Nanobody design against plasmid maintenance system killer

This site on the plasmid maintenance system killer protein poses a mixed chemical problem. It combines an N-terminal stretch with accessible backbone, aromatic side chains, and helices bearing both arginine and glutamate. A binder has to accommodate hydrogen bonding, nonpolar packing and charge on a single face.

Target sequence: MIRSFAEPETEHVWRGERSRKLPGDIQSTARRKLRQLNRTTKLQDLRVPAGNRLEQLKGFTPLRYSLRINDQWRITFHWSNGGADDVRIEDYHRG

Starting nanobody: QVQLVESGGGVVQPGRSLRLSCAASGFTGYVIERGWYRQAPGKQRELVASIDVIDGDTNYADSVKGRFTISRDNSKNTMYLQMNSLKPEDTAVYYCATQEWRGYRQNLYWGQGTQVTVSS

Predicted starting complex, target first:
Amino acid sequence: MIRSFAEPETEHVWRGERSRKLPGDIQSTARRKLRQLNRTTKLQDLRVPAGNRLEQLKGFTPLRYSLRINDQWRITFHWSNGGADDVRIEDYHRG
Amino acid sequence: QVQLVESGGGVVQPGRSLRLSCAASGFTGYVIERGWYRQAPGKQRELVASIDVIDGDTNYADSVKGRFTISRDNSKNTMYLQMNSLKPEDTAVYYCATQEWRGYRQNLYWGQGTQVTVSS
Repeated sequence: MIRSFAEPETEHVWRGERSRKLPGDIQSTARRKLRQLNRTTKLQDLRVPAGNRLEQLKGFTPLRYSLRINDQWRITFHWSNGGADDVRIEDYHRG
Repeated sequence: QVQLVESGGGVVQPGRSLRLSCAASGFTGYVIERGWYRQAPGKQRELVASIDVIDGDTNYADSVKGRFTISRDNSKNTMYLQMNSLKPEDTAVYYCATQEWRGYRQNLYWGQGTQVTVSS
């Protein structure tokens, strides 16, 4: 379950509002994956579909994970106690 | 104050149906998803069904697909769970839940729960 967003653009996409700062062509896919993340209580369920490419990011406390949107964009979040914190849509190459 | 009130639980025989209701009031933020959860004795609380209250998109646990139907009446701020073909393994306390968003953080509200018992 999503408990918080890290920044405004991700929350806008979650609400169904268009973000001017994020590519228009990823926002529908990102929203669908955010809905999946919100319904998730067991982290391992996010390994399906395989295109999610769920991976743990190194060096975070609490642990932080990544879900793929496409080759350039991902959703990152901390995971603890069945929920996701500081959820962010971010660019792989720009950080 | 946010209030969630469940009703419709009871004791029924296997194969019968029940309809749960959850009336909601007191939200001042925005709501995207609402759901039904259940907890059987000695087990963790699990999601049964959820609904996006804006576009009506639904999601179900595999164990209830084809038997349970979640729905909403936004004019009454009420969510329903139609439970058909009930089995003994559906026995649990059923909770309605609603996420209210204010800015970047959510608050999760729970009802008091309604007992569903399926036995002969």

All structures and binding effects here are computed, and none has been tested experimentally. Residues are numbered sequentially along each chain, without an antibody numbering scheme.

Initially, the binder's CDR3 lies along the target's N-terminal stretch, CDR1 reaches from target E11, W14 and R15 to N38 and R39, and CDR2 meets target R35 and R39. Each candidate is made from, and compared with, the best design so far, called the reference. Mutations carry forward only when a candidate becomes the reference.

1. Carrying Y30→T in CDR1, the binder is predicted to bind far worse than the reference. Tyrosine hydrogen-bonds to target E11 and rests against R15, whereas threonine only hydrogen-bonds to R15. Elsewhere, binder D52 gains packing against target R35, and binder Y104 loses packing against target F5. Threonine keeps a hydroxyl but probably lacks the reach to serve both of tyrosine's partners.

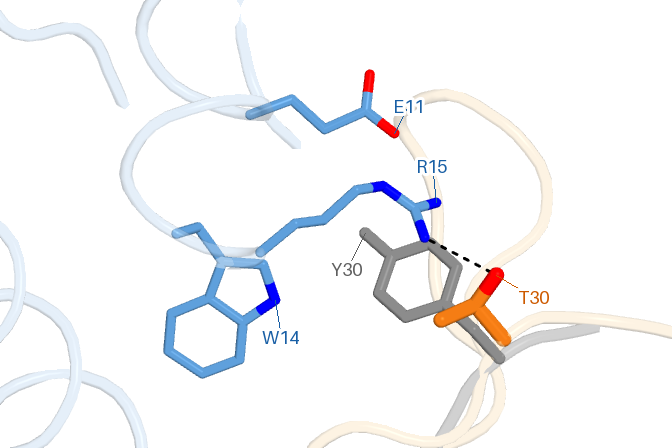
Y30→T near target E11, W14 and R15, with the old side chain gray, the new one orange and target residues blue. In every panel, a dashed line is a polar contact in that particular model; the text counts only contacts that most of the models share.

2. The short version for Y30→H: likely much worse binding. The model cannot place this binder reliably, so histidine's contacts are unknown. Its shorter ring may be unable to reproduce tyrosine's hydrogen bond to target E11 while lying against R15.

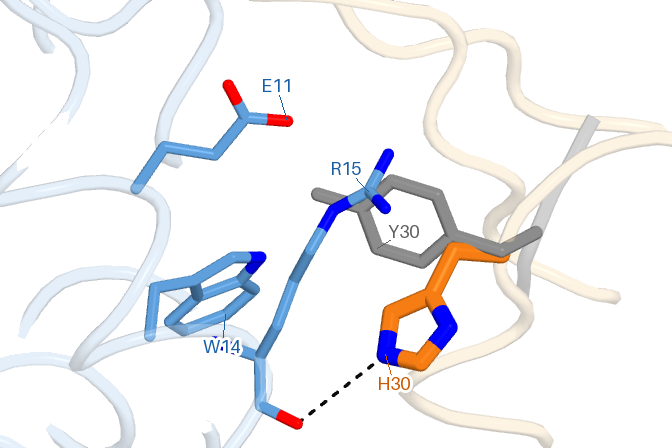
Y30→H beside target E11, W14 and R15.

3. Upon Y30→N, the complex is expected to form far less readily, and again no dependable binding geometry emerges. Three smaller polar replacements all fare poorly, suggesting that target E11 and R15 suit tyrosine's combination of a broad ring and a distant hydroxyl. The reference keeps Y30.

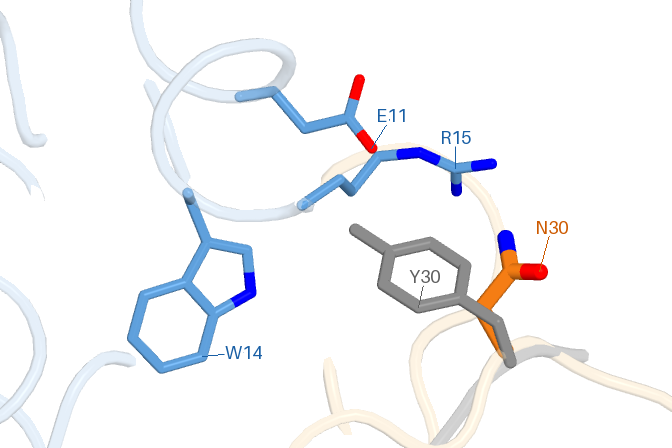
Y30→N with target E11, W14 and R15.

4. With I32→Y in CDR1 and Q106→E in CDR3, the binder is greatly impaired in predicted binding. In the reference, I32 touches target W14, while Q106 lies against target R3 and hydrogen-bonds to the backbone of I2 and R3. The candidate's placement is uncertain. Added bulk at one position or added charge at the other could be responsible, and the pair does not separate them.

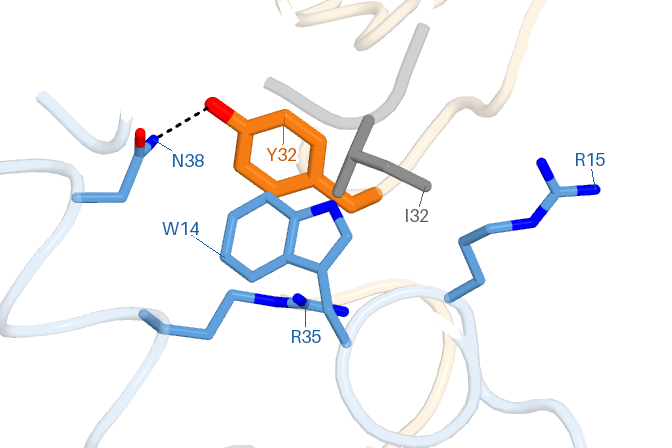
I32→Y among target W14, R15, R35 and N38.

5. For Q106→Y alone, the likely result is far weaker binding. With no trustworthy model of the complex, the fate of glutamine's contacts with target I2 and R3 is unclear. A large ring may be hard to accommodate where the two backbones come close enough to pair.

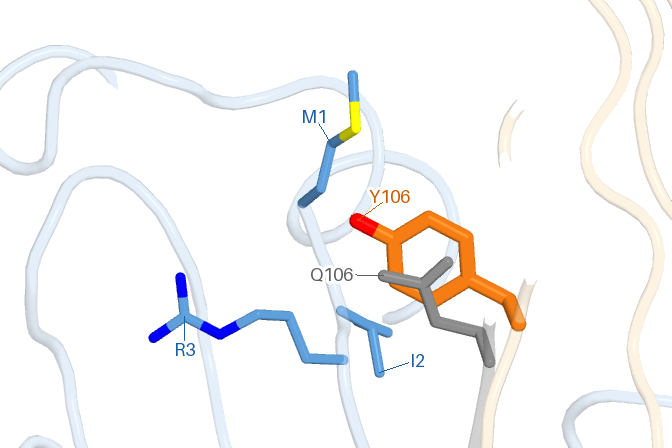
Q106→Y alongside target M1, I2 and R3.

6. Upon D52→N in CDR2, the complex is predicted to form more readily. Aspartate makes a salt bridge with target R35, which the neutral asparagine only grazes, but binder D55 and D57 now both bridge to that arginine. Removing one charge from an acidic loop plausibly lets the neighboring carboxylates engage it more favorably. This candidate becomes the reference.

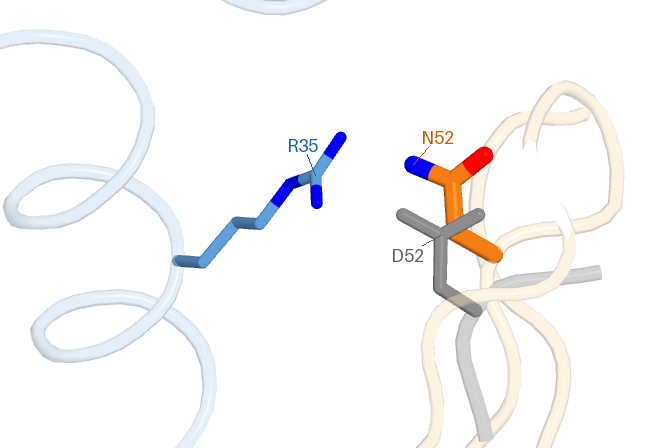
D52→N next to target R35.

7. Carrying I32→Q, the binder is about unchanged in computed binding. Isoleucine lies against target W14 and R15 in the current reference; glutamine keeps the W14 packing and hydrogen-bonds to its backbone. Binder D57 gains a salt bridge to target R39 and binder W101 touches target S4, while binder E33 loses its hydrogen bond to target N38 and framework L47 leaves target R39. These changes may roughly cancel, and I32 stays.

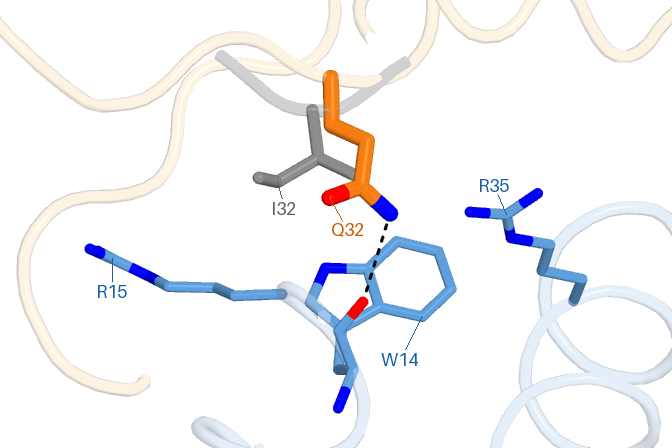
I32→Q near target W14, R15 and R35.

8. The short version for Y104→R in CDR3: likely better binding. Arginine preserves the main-chain hydrogen bond with target F5 and the packing along F5, E7, P8 and E11. It also touches target A6 and hydrogen-bonds to its backbone. A long, flexible donor appears to suit this stretch, although no salt bridge to the nearby glutamates is seen. The new reference carries N52 and R104.

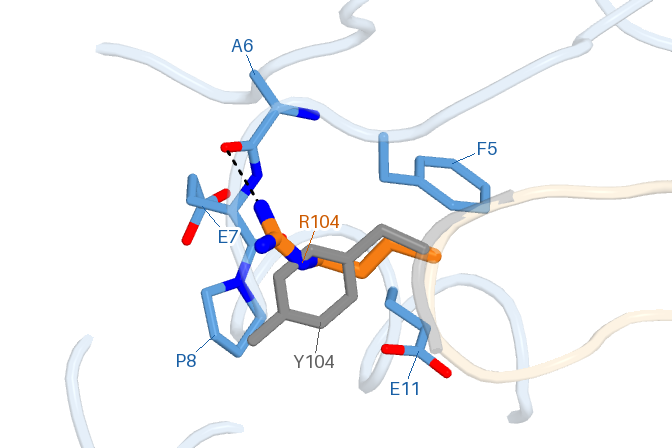
Y104→R along target F5, A6, E7, P8 and E11.

9. Upon W101→F and R102→K, both in CDR3, the modeled complex forms far less readily. Tryptophan covers target I2, R3, F5 and W14, whereas phenylalanine reaches only F5 and W14. Binder Q106 also loses its hydrogen bond to target I2, though binder Y30 gains packing against target E11. Neither residue at position 102 steadily touches the target, making the smaller ring the likelier cause, but this pair cannot establish that.

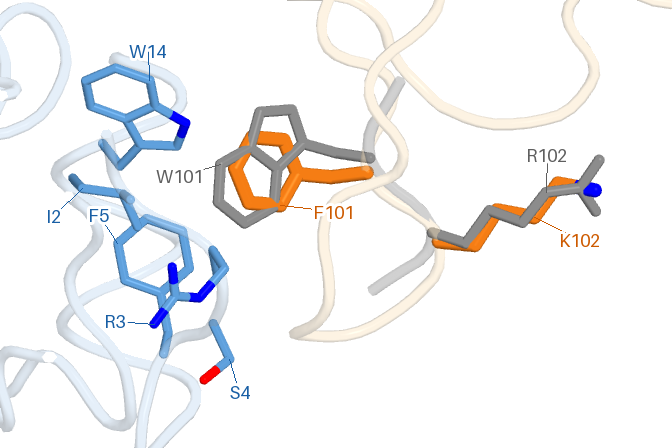
W101→F and R102→K with target I2, R3, S4, F5 and W14.

10. Carrying W101→F alone, the binder is severely impaired in predicted binding. Phenylalanine here retains target I2, F5 and W14 but loses R3. Binder Y30 loses its hydrogen bond to target E11, and binder E33 and L47 lose packing against target W14 and R39, respectively. The mutation is damaging by itself, perhaps because the larger indole helps seat the whole binding face.

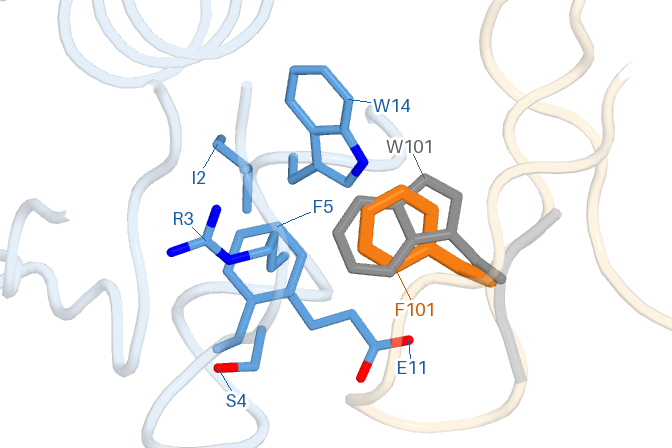
W101→F among target I2, R3, S4, F5, E11 and W14.

11. For R34→M in CDR1 together with W101→F, the forecast is much worse binding. Binder position 34 has no persistent target contact before or after. Phenylalanine meets only target F5 and W14, and binder Q106 loses its bond to the backbone of target I2. Methionine evidently does not make up for the smaller ring.

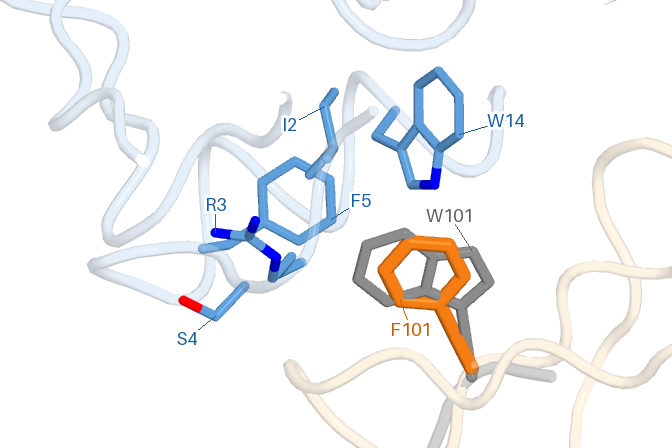
W101→F beside target I2, R3, S4, F5 and W14.

12. With W101→F and N107→T in CDR3, the complex is expected to form much less readily. Neither asparagine nor threonine holds a steady target contact. Phenylalanine lacks tryptophan's contact with target R3, binder L47 leaves target R39, and binder Q106 loses its bond to target I2. The details vary between these candidates, but packing between position 101 and target R3 is consistently missing.

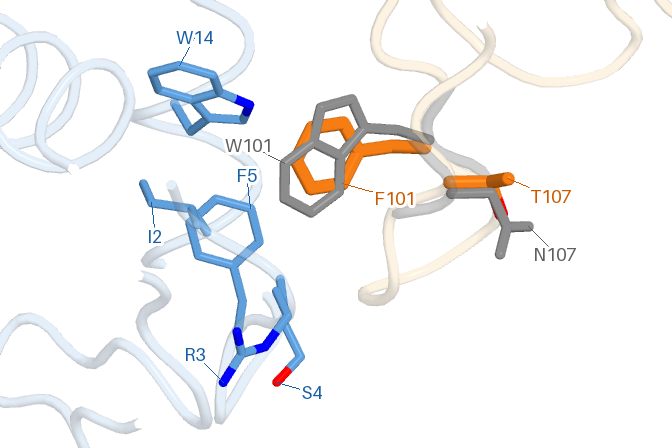
W101→F and N107→T near target I2, R3, S4, F5 and W14.

13. Carrying Q99→E and W101→F in CDR3, the binder is predicted to fall far below the reference and has no reliable placement. Binder Q99 ordinarily touches target M1 and hydrogen-bonds to N38 and the I2 backbone. Glutamate lacks the amide's hydrogen-bond donor, which could matter here, but W101→F is already costly enough to obscure its effect.

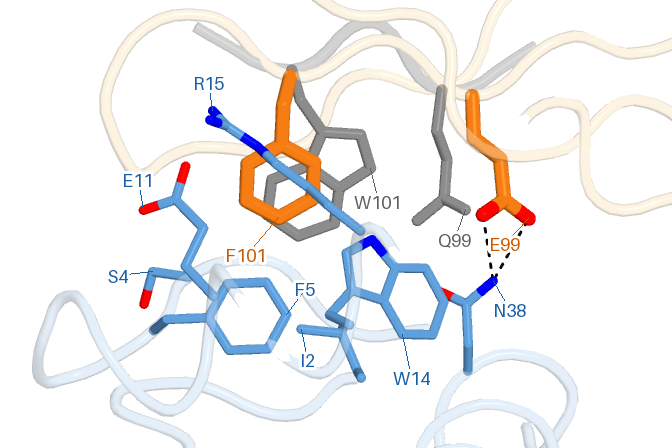
W101→F and Q99→E with target I2, S4, F5, E11, W14, R15 and N38.

14. The short version for Y30→N with R104→F: likely far worse binding. The new contacts cannot be assigned with confidence. Asparagine removes the tyrosine that spans target E11 and R15, and phenylalanine's side chain cannot hydrogen-bond to target A6. Since Y30→N fares badly alone, this says little about F104.

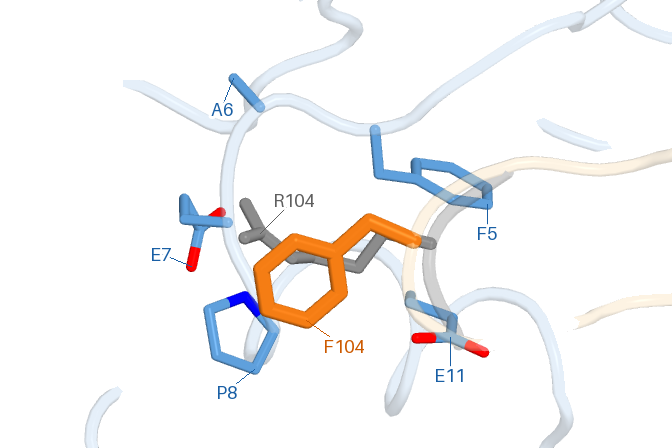
R104→F along target F5, A6, E7, P8 and E11.

15. Upon R102→K and Q106→A, the complex is computed to form more readily. Position 102 still makes no lasting target contact. Alanine gives up glutamine's hydrogen bond to target I2 but keeps both the packing and the main-chain bond with target R3. A small residue may suit this backbone pairing, consistent with the poor showing of Q106→Y. However, no new contact explains the gain, and neither mutation is tested alone. Both enter the reference.

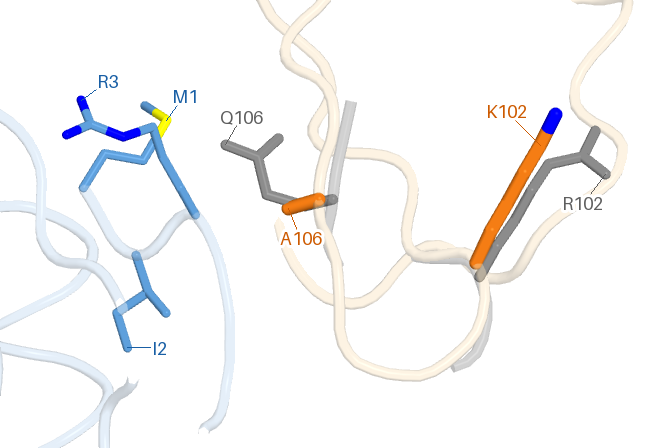
Q106→A and R102→K with target M1, I2 and R3.

16. With D57→S in CDR2 and L108→K in CDR3, the binder is greatly impaired in modeled binding. Serine loses the salt bridge to target R35, and binder D55 loses its bridge too. Lysine still lies against target M1, as leucine does, but brings a charge near a nonpolar side chain. The lost bridges are a plausible cause, though either mutation could contribute.

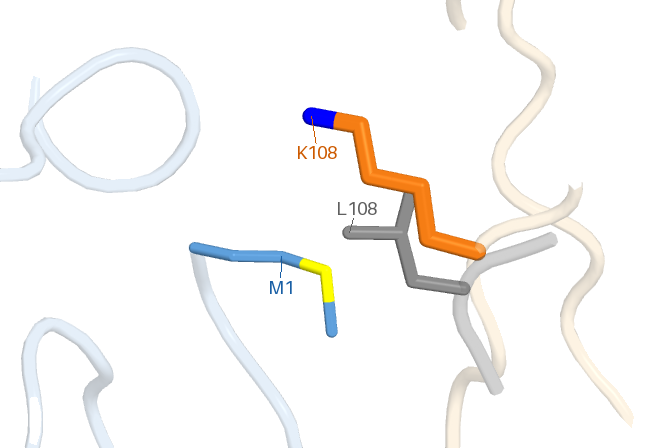
L108→K next to target M1.

17. For N52→E, the likely outcome is worse binding. Glutamate presses against target R35, which asparagine scarcely reaches, and binder E33 gains packing there too. Yet binder D55 and D57 both lose their salt bridges to it. Those bridges are also absent with the original D52, suggesting that an acid at position 52 disrupts the arrangement. N52 stays.

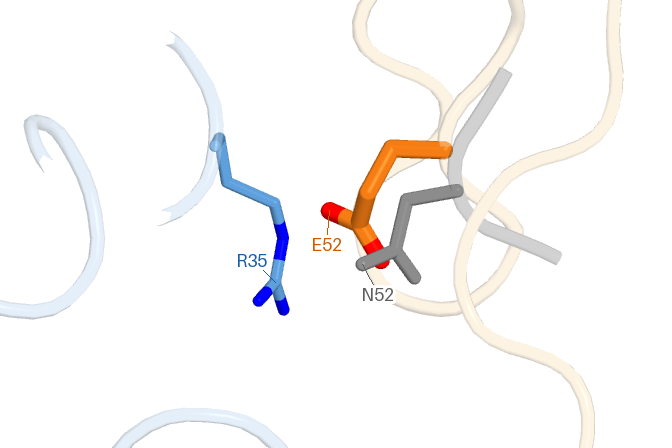
N52→E beside target R35.

18. Upon D57→L, the complex is predicted to form far less readily. Aspartate's salt bridge to target R35 disappears, and leucine finds no stable contact in its place. With no accompanying mutation, this points to the carboxylate at position 57 as an important partner for that arginine.

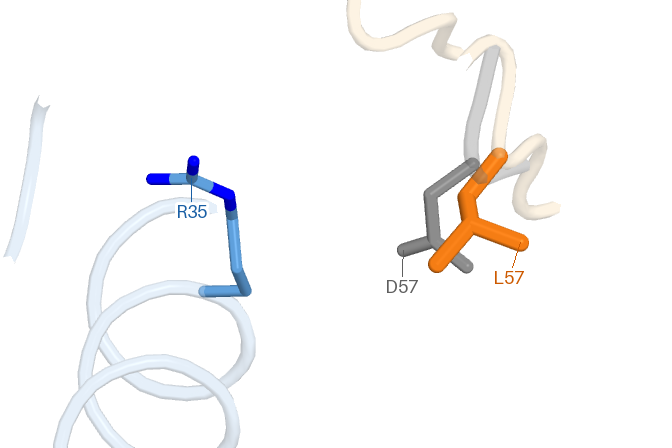
D57→L near target R35.

The best design overall is candidate 15, which carries D52→N, R102→K, Y104→R and Q106→A. It is predicted to bind far better than the starting nanobody, and its interface is modeled with confidence.

Final sequence: QVQLVESGGGVVQPGRSLRLSCAASGFTGYVIERGWYRQAPGKQRELVASINVIDGDTNYADSVKGRFTISRDNSKNTMYLQMNSLKPEDTAVYYCATQEWKGRRANLYWGQGTQVTVSS

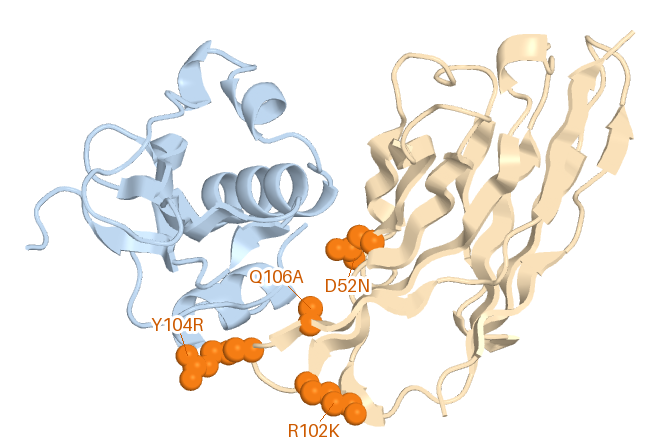
The final complex, with the target pale blue, the binder pale orange and side chains that differ from the start as orange spheres.

Against this target, the predictions favor two large aromatic residues on the binder: W101 against target I2, F5 and W14, and Y30 spanning target E11 and R15. Along the N-terminal stretch, they favor backbone recognition. Binder R104 pairs with target F5 and hydrogen-bonds to the A6 backbone, while alanine at 106, tested only alongside K102, suffices to pair with target R3. At target R35, the preferred arrangement is binder D55 and D57 with a neutral N52 nearby.

Supporting contacts come from binder Q99 to target I2 and N38, binder E33 to target W14 and N38, binder L47 and N59 to target R39, and binder L108 to target M1, although their individual importance is untested. Binder position 32 accepts either isoleucine or glutamine against target W14.

The predictions argue against smaller polar residues at binder position 30, phenylalanine at 101, tyrosine at 106, an acid at 52 and removal of the acid at 57. Around target R35, they favor placing negative charge precisely over simply adding more of it.